The target is a Cupin type-2 domain-containing protein from Archaea.

Target sequence: MLGMIVKHLSEVVPERDGDFTRWYLSRADRGHSLAVRYVELTGIVPPHTHDVEETIFYIEGKGLARVGGKEVRVKPGTMVVVPPGTVHSSIREGLEPLRYLAIFVGSPDL

Starting nanobody, numbered sequentially along its chain: EVQLVESGGGLVQPGRSLTLSCAASGFTFAPHFEGWYRQAPGKQRELVAAIYKDVTSYIDSVRGRFTISRDNAKNSIYLQMNSLRPEDTALYYCARNEEDRNTDKDYYYWGQGTQVTVSS

Predicted structure:
């Protein structure tokens, strides 16, 4: 049964993996189509793929996104779509963490 | 064909230092990611440190103790490992990702690994 999901970041215990911290706001494993994560990046996310589309909306900071061989500078308000199976990586630039919302159509499990 | 050759591993006492090196050869394209991974017995391989341009990244357990660097002239990356602990015992691999600018295809390469053992 699909129902309303309401979460505030303060209610979620983040999972830290080095310079990459994730707040899992929604997971696609409860009958919902989207997985939604808030992310704080203070370094480099290595090149990787997943078989679901990812939409990234940048909230704070500056950085580089590499998607399928193209590199774009990102800033607050930038949106990037990563097609399924496309190699991508992210790099924080400047002094502030790069903060963004990552939205997946389906589960991006490793 | 791209080859990555790690060196500098060994058996050391806790608190000592080692420098790992990874020399790249046979490459066609510039890297857009280079890093060190490690795999302890019975564990999954984990990223330890990464470098791209002037940005570096580390896992928490090594931050402040390990330093990744790159020498462009030698096409090599290094991992300076200070204040080594028994928990750092692992097979250390270097990794390199290149992109063919003409096709936008990415290539991942791994070395064979160099063993680091930290014990009394």
């Amino acid at each position: 049964m699909l129902g309303m999901i309401v979460k505030h970041l303060s209610e979620v215990v983040p999972e830290r993996d080095g310079d990459f911290t994730r707040w899992y706001l929604s997971r696609a494993d409860r009958g919902h189509s989207l997985a939604v994560r808030y992310v704080e990046l203070t370094g480099i996310v290595p090149p990787h793929t997943h078989d679901v589309e990812e939409t990234i909306f940048y909230i704070e900071g500056k950085g580089l996104a590499r998607v399928g061989g193209k590199e774009v500078r990102v800033k607050p308000g930038t949106m990037v779509v990563v097609p399924p199976g496309t190699v991508h990586s992210s790099i924080r630039e400047g002094l502030e963490p790069l903060r963004y919302l990552a939205i997946f159509v389906g589960s991006p499990d490793l | 064909e791209v080859q990555l050759v790690e060196s500098g591993g060994g058996l050391v006492q806790p608190g000592r230092s080692l420098t790992l090196s990874c020399a790249a050869s046979g490459f066609t394209f510039a890297p857009h990611f280079e890093g060190w991974y490690r795999q302890a017995p019975g564990k999954q391989r984990e990223l330890v440190a990464a470098i791209y341009k002037d940005v570096t990244s580390y896992i928490d357990s090594v931050r402040g103790r390990f330093t990744i660097s790159r020498d462009n002239a030698k096409n090599s990356i290094y991992l300076q490992m200070n204040s080594l602990r028994p928990e750092d015992t692992a097979l250390y691999y270097c990794a390199r990702n290149e992109e063919d600018r003409n096709t936008d295809k990415d290539y991942y390469y791994w070395g064979q690994g160099t063993q680091v053992t930290v014990s009394s």

All structures and binding outcomes here are computed predictions, and none has been measured in an experiment.

The first variant makes the replacement R101E in the binder's CDR3 and is computed to be favorable. Neither arginine nor glutamate holds a steady contact with the target, so direct contacts do not explain the gain. Reversing the charge may suit the target's surface over a longer range. This variant becomes the running best.

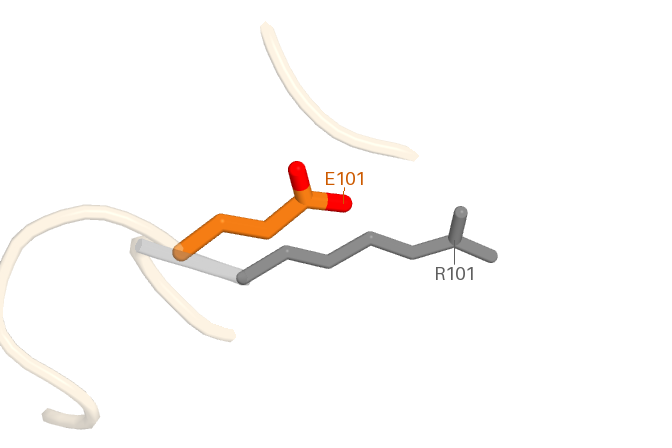
Binder replacement R101E is shown with the old side chain in gray and the new in orange; target residues, blue in close-ups, are too distant to be drawn here. Throughout, dashed lines are the polar contacts of just the one model drawn; some don't hold up in repeat predictions, and the text doesn't count them.

V55K, in CDR2, is computed to be strongly unfavorable. The valine rests against target G43, I44 and I91, whereas the lysine variant has no reliable predicted placement on the target. A long, charged side chain is probably a poor match for a nonpolar patch that accommodates a short, branched one. V55 stays.

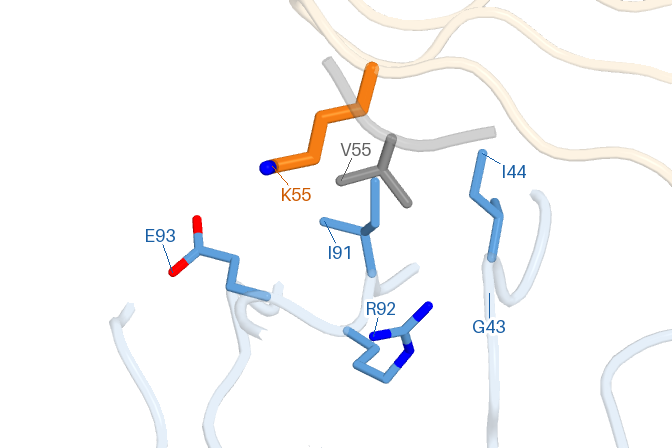
Binder replacement V55K is shown with target G43, I44, I91, R92 and E93.

Also in CDR2, Y52F is computed to be unfavorable by a large margin. The tyrosine lies against target I91 and hydrogen-bonds to target E71. Phenylalanine lacks only the hydroxyl, yet no convincing complex is predicted with it, which suggests that a polar link from this position helps locate the binder. The running best keeps its tyrosine.

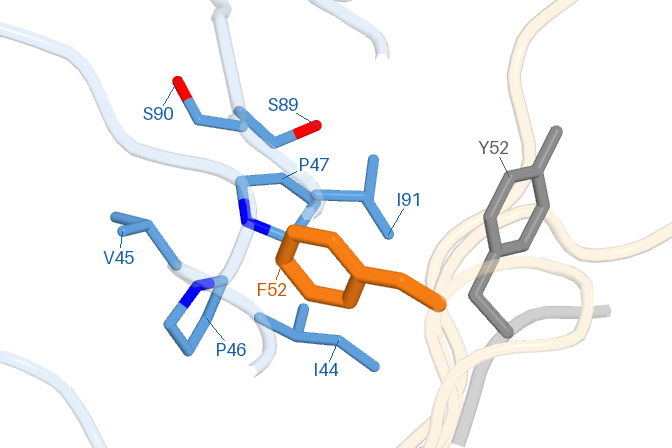
The Y52F variant is laid onto the earlier design's pose, near target I44, P46, P47, S89 and I91.

The same chemical change in CDR3, Y108F, is computed to be neutral. The tyrosine sits on target P47 and hydrogen-bonds to its backbone, while phenylalanine keeps no lasting contact. These tyrosine contacts therefore seem to contribute little overall: seeing a hydrogen bond in a model does not tell us its worth. The replacement is not kept.

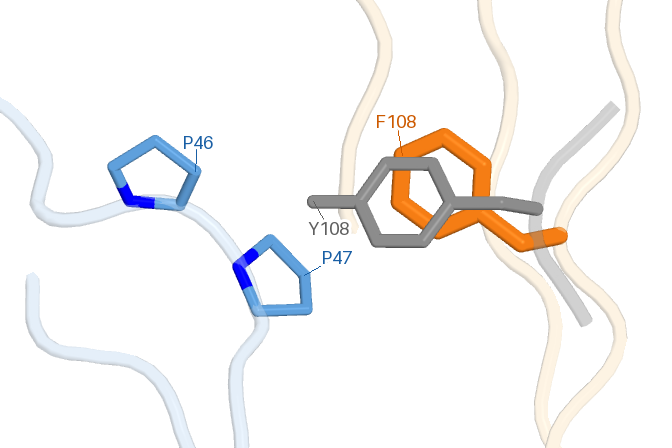
Binder replacement Y108F appears beside target P46 and P47.

For I51Y in CDR2, the computed effect is strongly unfavorable. The isoleucine only grazes target I44, but with tyrosine the binder cannot be placed with confidence. Losing so light a contact would hardly explain this; the bulky ring may instead disturb the binder's own packing and the shape of CDR2. I51 is retained.

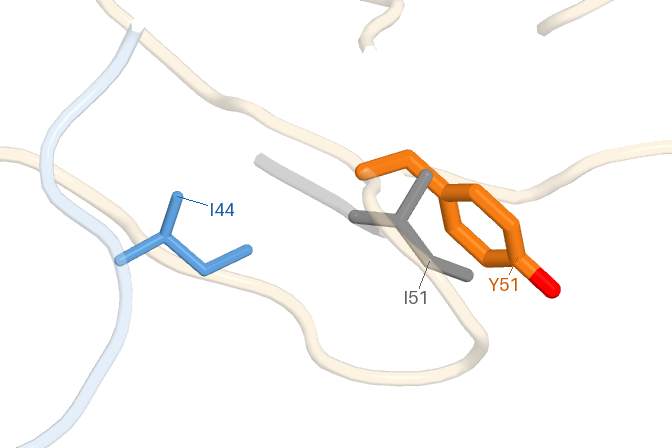
Binder replacement I51Y is shown next to target I44.

Y52D puts a short acidic side chain into CDR2 and is computed to be about even with the running best. Aspartate gives up the hydrogen bond to target E71, but touches target I44 and I91 and forms a salt bridge with target R66. Other contacts shift as well. Binder K53 loses its salt bridge to target E71 and lies against target L64, close to the like charge of R66. Binder E99 loses its salt bridge to target R66, binder D106 leaves target V87, and binder D104 pairs with target K70. Gains and losses appear to cancel, so a ring may be dispensable here when another polar link is available. The running best is unchanged.

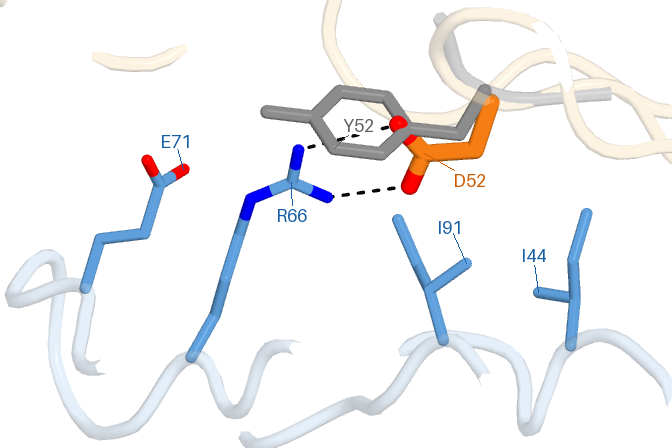
Binder replacement Y52D is shown among target I44, R66, E71 and I91.

Shortening a CDR2 side chain with I59V is computed to make no real difference. Isoleucine brushes target D17 and G18, and valine still brushes G18. The position lies at the edge of the interface, where one carbon probably matters little. I59 stays.

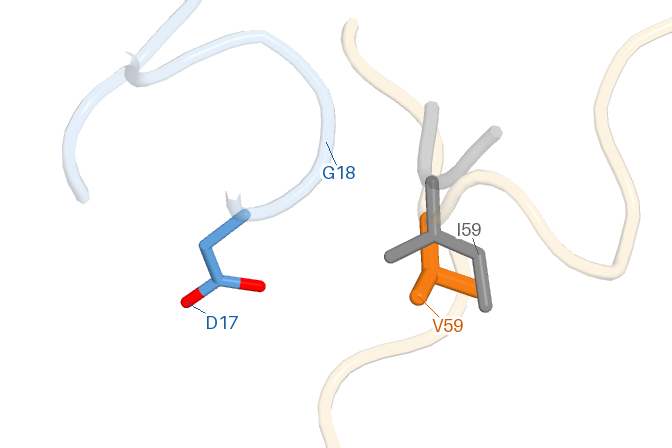
Binder replacement I59V appears with target D17 and G18.

Next door in CDR2, Y58F is computed to be neutral. This residue hydrogen-bonds to target D19 through its own backbone, and phenylalanine does so just as tyrosine does. A main-chain contact can survive a change of side chain, which likely explains the tolerance. The replacement is not carried forward.

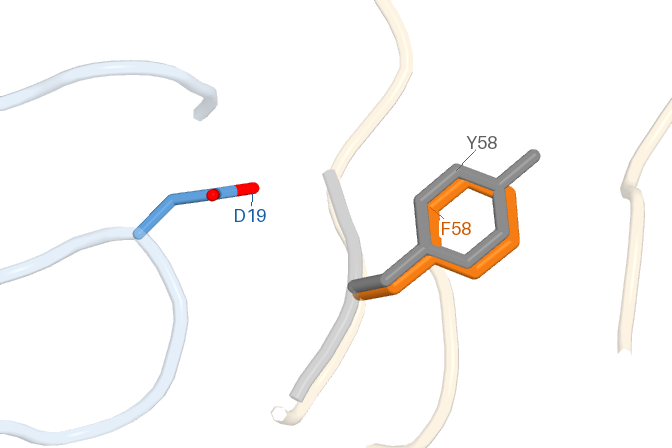
Binder replacement Y58F is shown beside target D19.

The CDR2 variant Y52V is computed to be highly unfavorable and is set aside. Valine cannot reproduce the tyrosine's hydrogen bond to target E71, and no dependable bound arrangement emerges. Since the similarly small aspartate is tolerated, the missing polar link is a likelier cause than size alone.

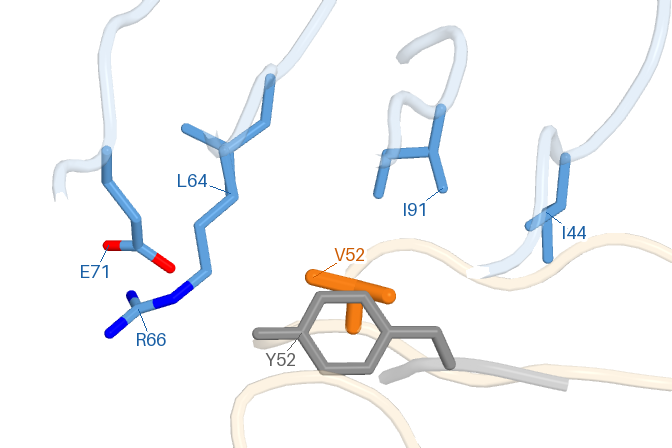
Binder replacement Y52V is drawn with target I44, L64, R66, E71 and I91.

In CDR1, F33W is computed to be very unfavorable. Phenylalanine nestles against target I44, P46 and P47, a nonpolar surface well suited to an aromatic ring. With tryptophan, the position of the binder becomes uncertain, perhaps because the larger ring system does not fit the available space. F33 remains.

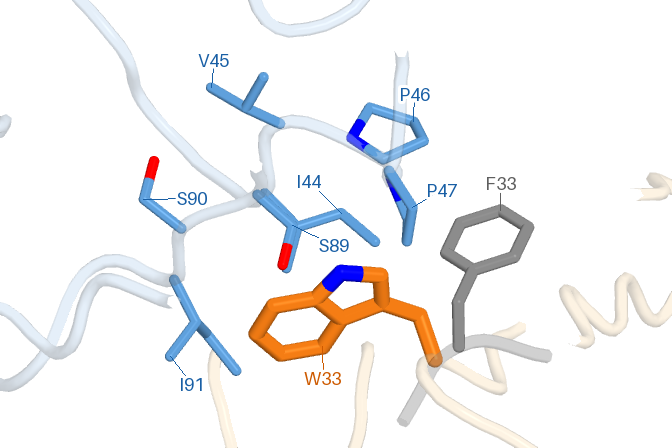
Binder replacement F33W is shown with target I44 through P47 and S89 through I91.

D104G removes a side chain from CDR3 and is computed to be favorable. The aspartate has no persistent target contact, while glycine lightly touches target G68, G69 and V87. Binder Y52 also gains packing against target R66. Glycine's small size and backbone freedom may let the loop settle closer, and removing a charge may help too. The running best now carries R101E and D104G.

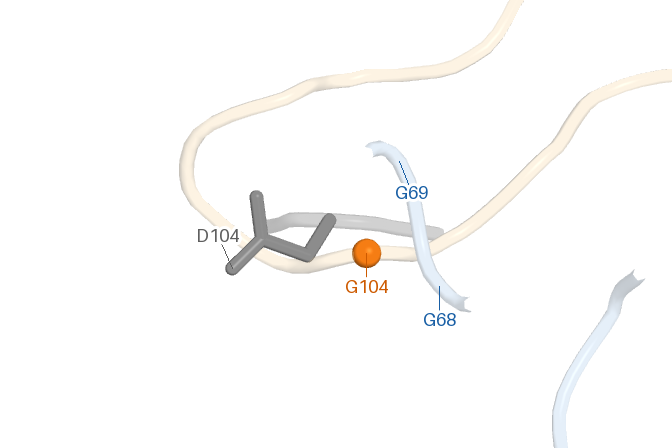
Binder replacement D104G appears near target G68 and G69.

Restoring the original CDR3 arginine with E101R is computed to be unfavorable. In the running best, the glutamate skims target R66, G69 and K70. Arginine holds no steady contact, although binder E99 gains a hydrogen bond to the backbone of target G69. Because target R66 and K70 are both positive, a preference for negative over positive charge would account for both directions of this swap. E101 is kept.

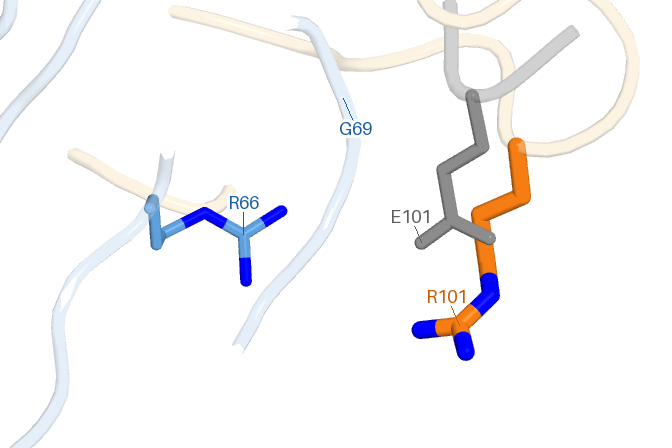
Binder replacement E101R is shown with target R66 and G69.

Y52V, now made in the design containing G104, is computed to be strongly unfavorable. This time the CDR2 valine is seen against target I44 and I91, and binder K53 gains contact with target L64. Missing are the tyrosine's hydrogen bond to target E71 and its packing against target R66. Nonpolar contact apparently cannot make up for them, and Y52 stays.

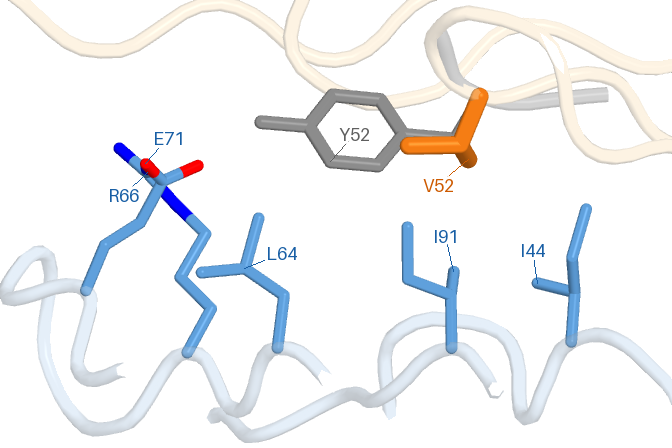
Binder replacement Y52V is shown amid target I44, L64, R66, E71 and I91.

Repeating V55K on this running best gives a computed effect that is highly unfavorable. The CDR2 valine lies against target I44 and I91, and lysine again leaves the complex without a well-defined arrangement. The likely cost is that of pressing a long, charged side chain against these isoleucines. The variant is dropped.

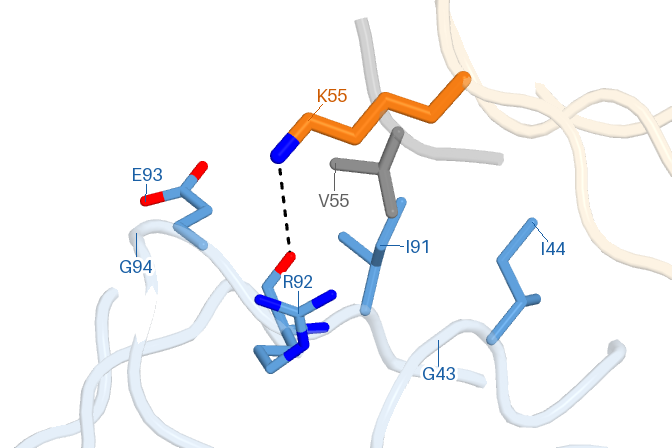
Binder replacement V55K is drawn with target G43, I44 and I91 through G94.

Enlarging a CDR3 ring with Y108W is computed to be favorable. Tryptophan loses the tyrosine's hydrogen bond to the backbone of target P47 but remains against that proline, and binder E99 gains a hydrogen bond to the backbone of target G69. Proline pairs well with aromatic faces, and the broad indole may cover it better than tyrosine or phenylalanine can. The neutral result for Y108F likewise suggests that the hydroxyl is expendable. Y108W joins the running best.

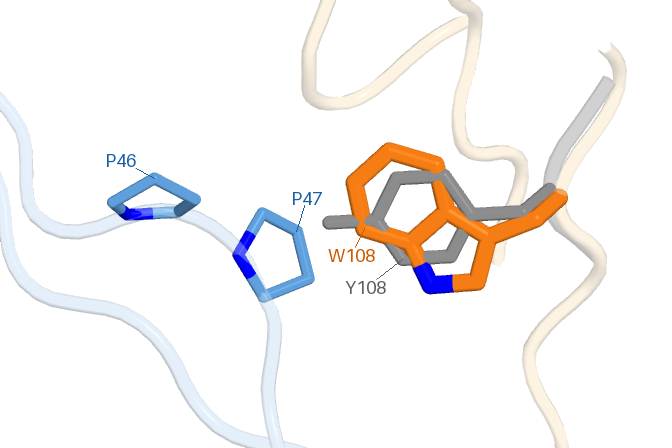
Binder replacement Y108W appears beside target P46 and P47.

E99Q exchanges a CDR3 acid for its amide and is computed to be favorable. Glutamine keeps the packing against target G69 and the hydrogen bond to its backbone, and adds contact with target V87. The salt bridge to target R66 disappears, as do binder H32's hydrogen bond and packing with that arginine. A neutral amide is cheaper to withdraw from water than a carboxylate, which may outweigh these losses beside a nonpolar valine. In this variant, binder Y52 also hydrogen-bonds to target R66. E99Q is carried forward.

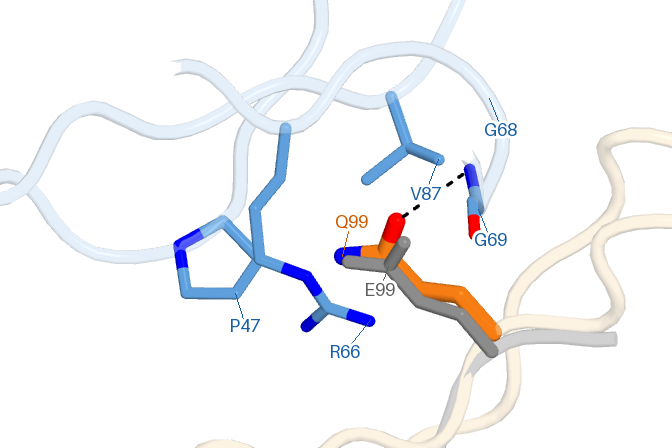
Binder replacement E99Q is shown with target P47, R66, G68, G69 and V87.

Adding a hydroxyl in CDR1 with F33Y is computed to be neutral. Tyrosine covers target I44, P46 and P47 as phenylalanine does, and gains no hydrogen bond to the target. Taken with F33W, this suggests that the site suits a single six-membered ring. The running best keeps F33.

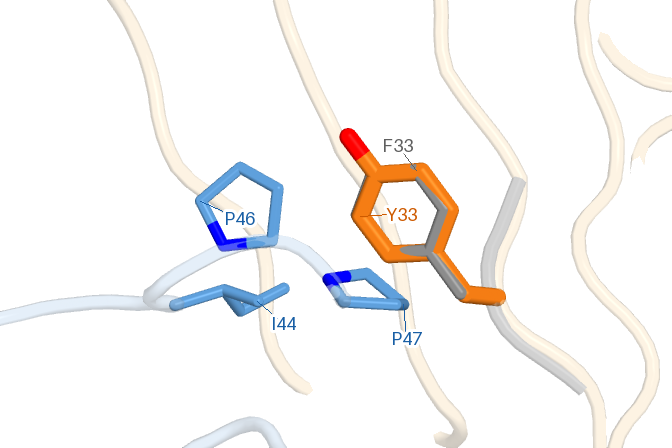
Binder replacement F33Y is drawn with target I44, P46 and P47.

Y52W, in CDR2, is computed to be unfavorable by a wide margin. Tryptophan spreads over target I44, R66, S89, S90 and I91, but lacks the tyrosine's hydrogen bonds to target R66 and E71. Binder H32 gains packing against target P47 and R66, and binder E101 trades its packing against target G69 for a salt bridge with R66. Binder Q99 loses its hydrogen bond to target G69 and its contact with target V87. Broader packing seems a poor exchange for the lost polar links and the disturbed CDR3 contacts, and the variant is not kept.

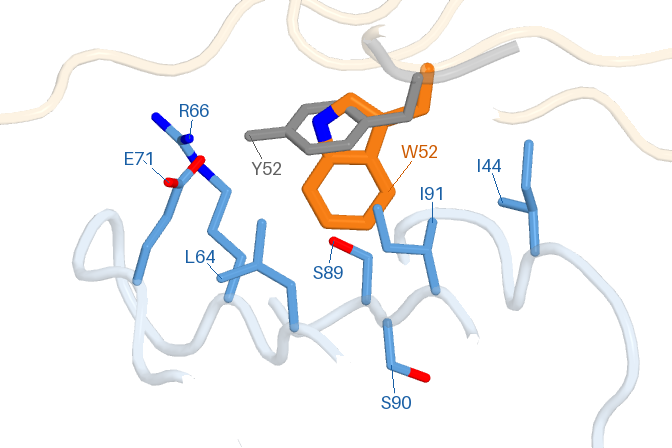
Binder replacement Y52W is shown among target I44, L64, R66, E71 and S89 through I91.

At the same position, Y52M is computed to be unfavorable. Methionine lies along target I44, S89, S90 and I91 without hydrogen-bonding to target R66 or E71. Binder H32 gains contact with target R66 and a hydrogen bond to target S89, and binder K53 meets target L64. Further along CDR2, however, binder S57 loses its packing against target G43 and its hydrogen bond to the backbone of target I44, while binder Y58 loses its backbone bond to target D19. This again suggests that a polar anchor at position 52 helps seat the loop. Y52 is retained.

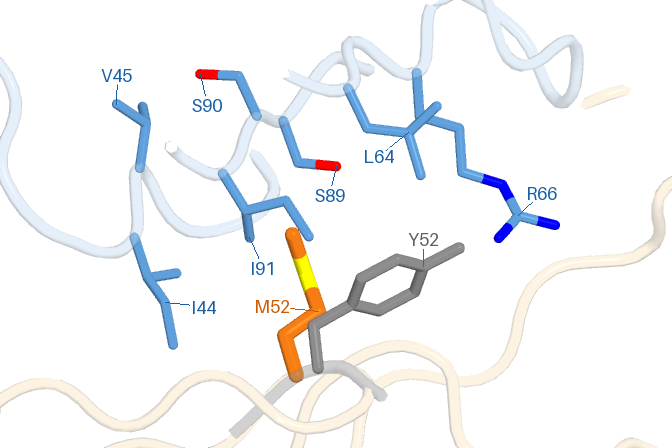
Binder replacement Y52M appears with target I44, V45, L64, R66 and S89 through I91.

The best design overall combines E99Q, R101E, D104G and Y108W, all in CDR3. It is computed to be far more favorable than the start, and its interface is predicted with confidence.

Final sequence: EVQLVESGGGLVQPGRSLTLSCAASGFTFAPHFEGWYRQAPGKQRELVAAIYKDVTSYIDSVRGRFTISRDNAKNSIYLQMNSLRPEDTALYYCARNEQDENTGKDYWYWGQGTQVTVSS

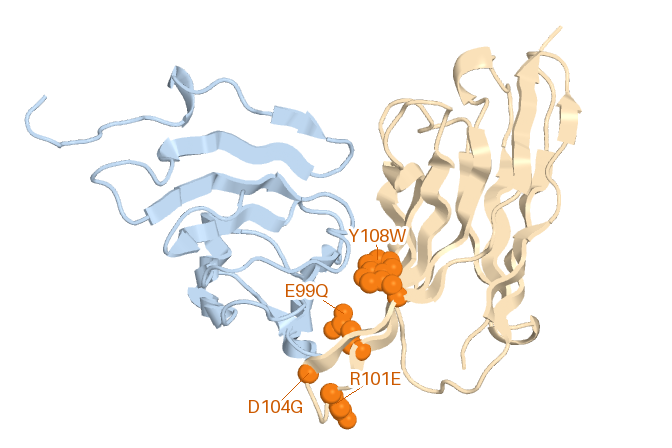
The whole final complex is shown with the target in pale blue, the binder in pale orange and the side chains that differ from the start as orange spheres.

Against this target, the predictions favor closely fitted hydrophobic side chains over the surface formed by target I44, P46, P47 and I91. In the binder, that means phenylalanine or tyrosine at 33, a compact valine at 55 and a broad tryptophan at 108. Binder position 52 appears to need a polar link to target R66 or E71 as well as packing against I91. Tyrosine supplies both, and aspartate does about as well in the one background where it is tried.

Around this core, the modelled interface includes salt bridges from binder K53, D60 and R63 to target E71, R16 and D19, respectively, and hydrogen bonds from binder S57, though no variant tests these residues directly. Near target G69, K70 and V87, the predictions favor a CDR3 with a neutral amide at 99, an acid at 101 and glycine at 104. Conservative replacements at binder 58 and 59 make little difference. The choices they weigh against are lysine at 55, arginine at 101, the extra bulk of tryptophan at 33 or tyrosine at 51, and side chains at 52 that offer packing without a polar contact.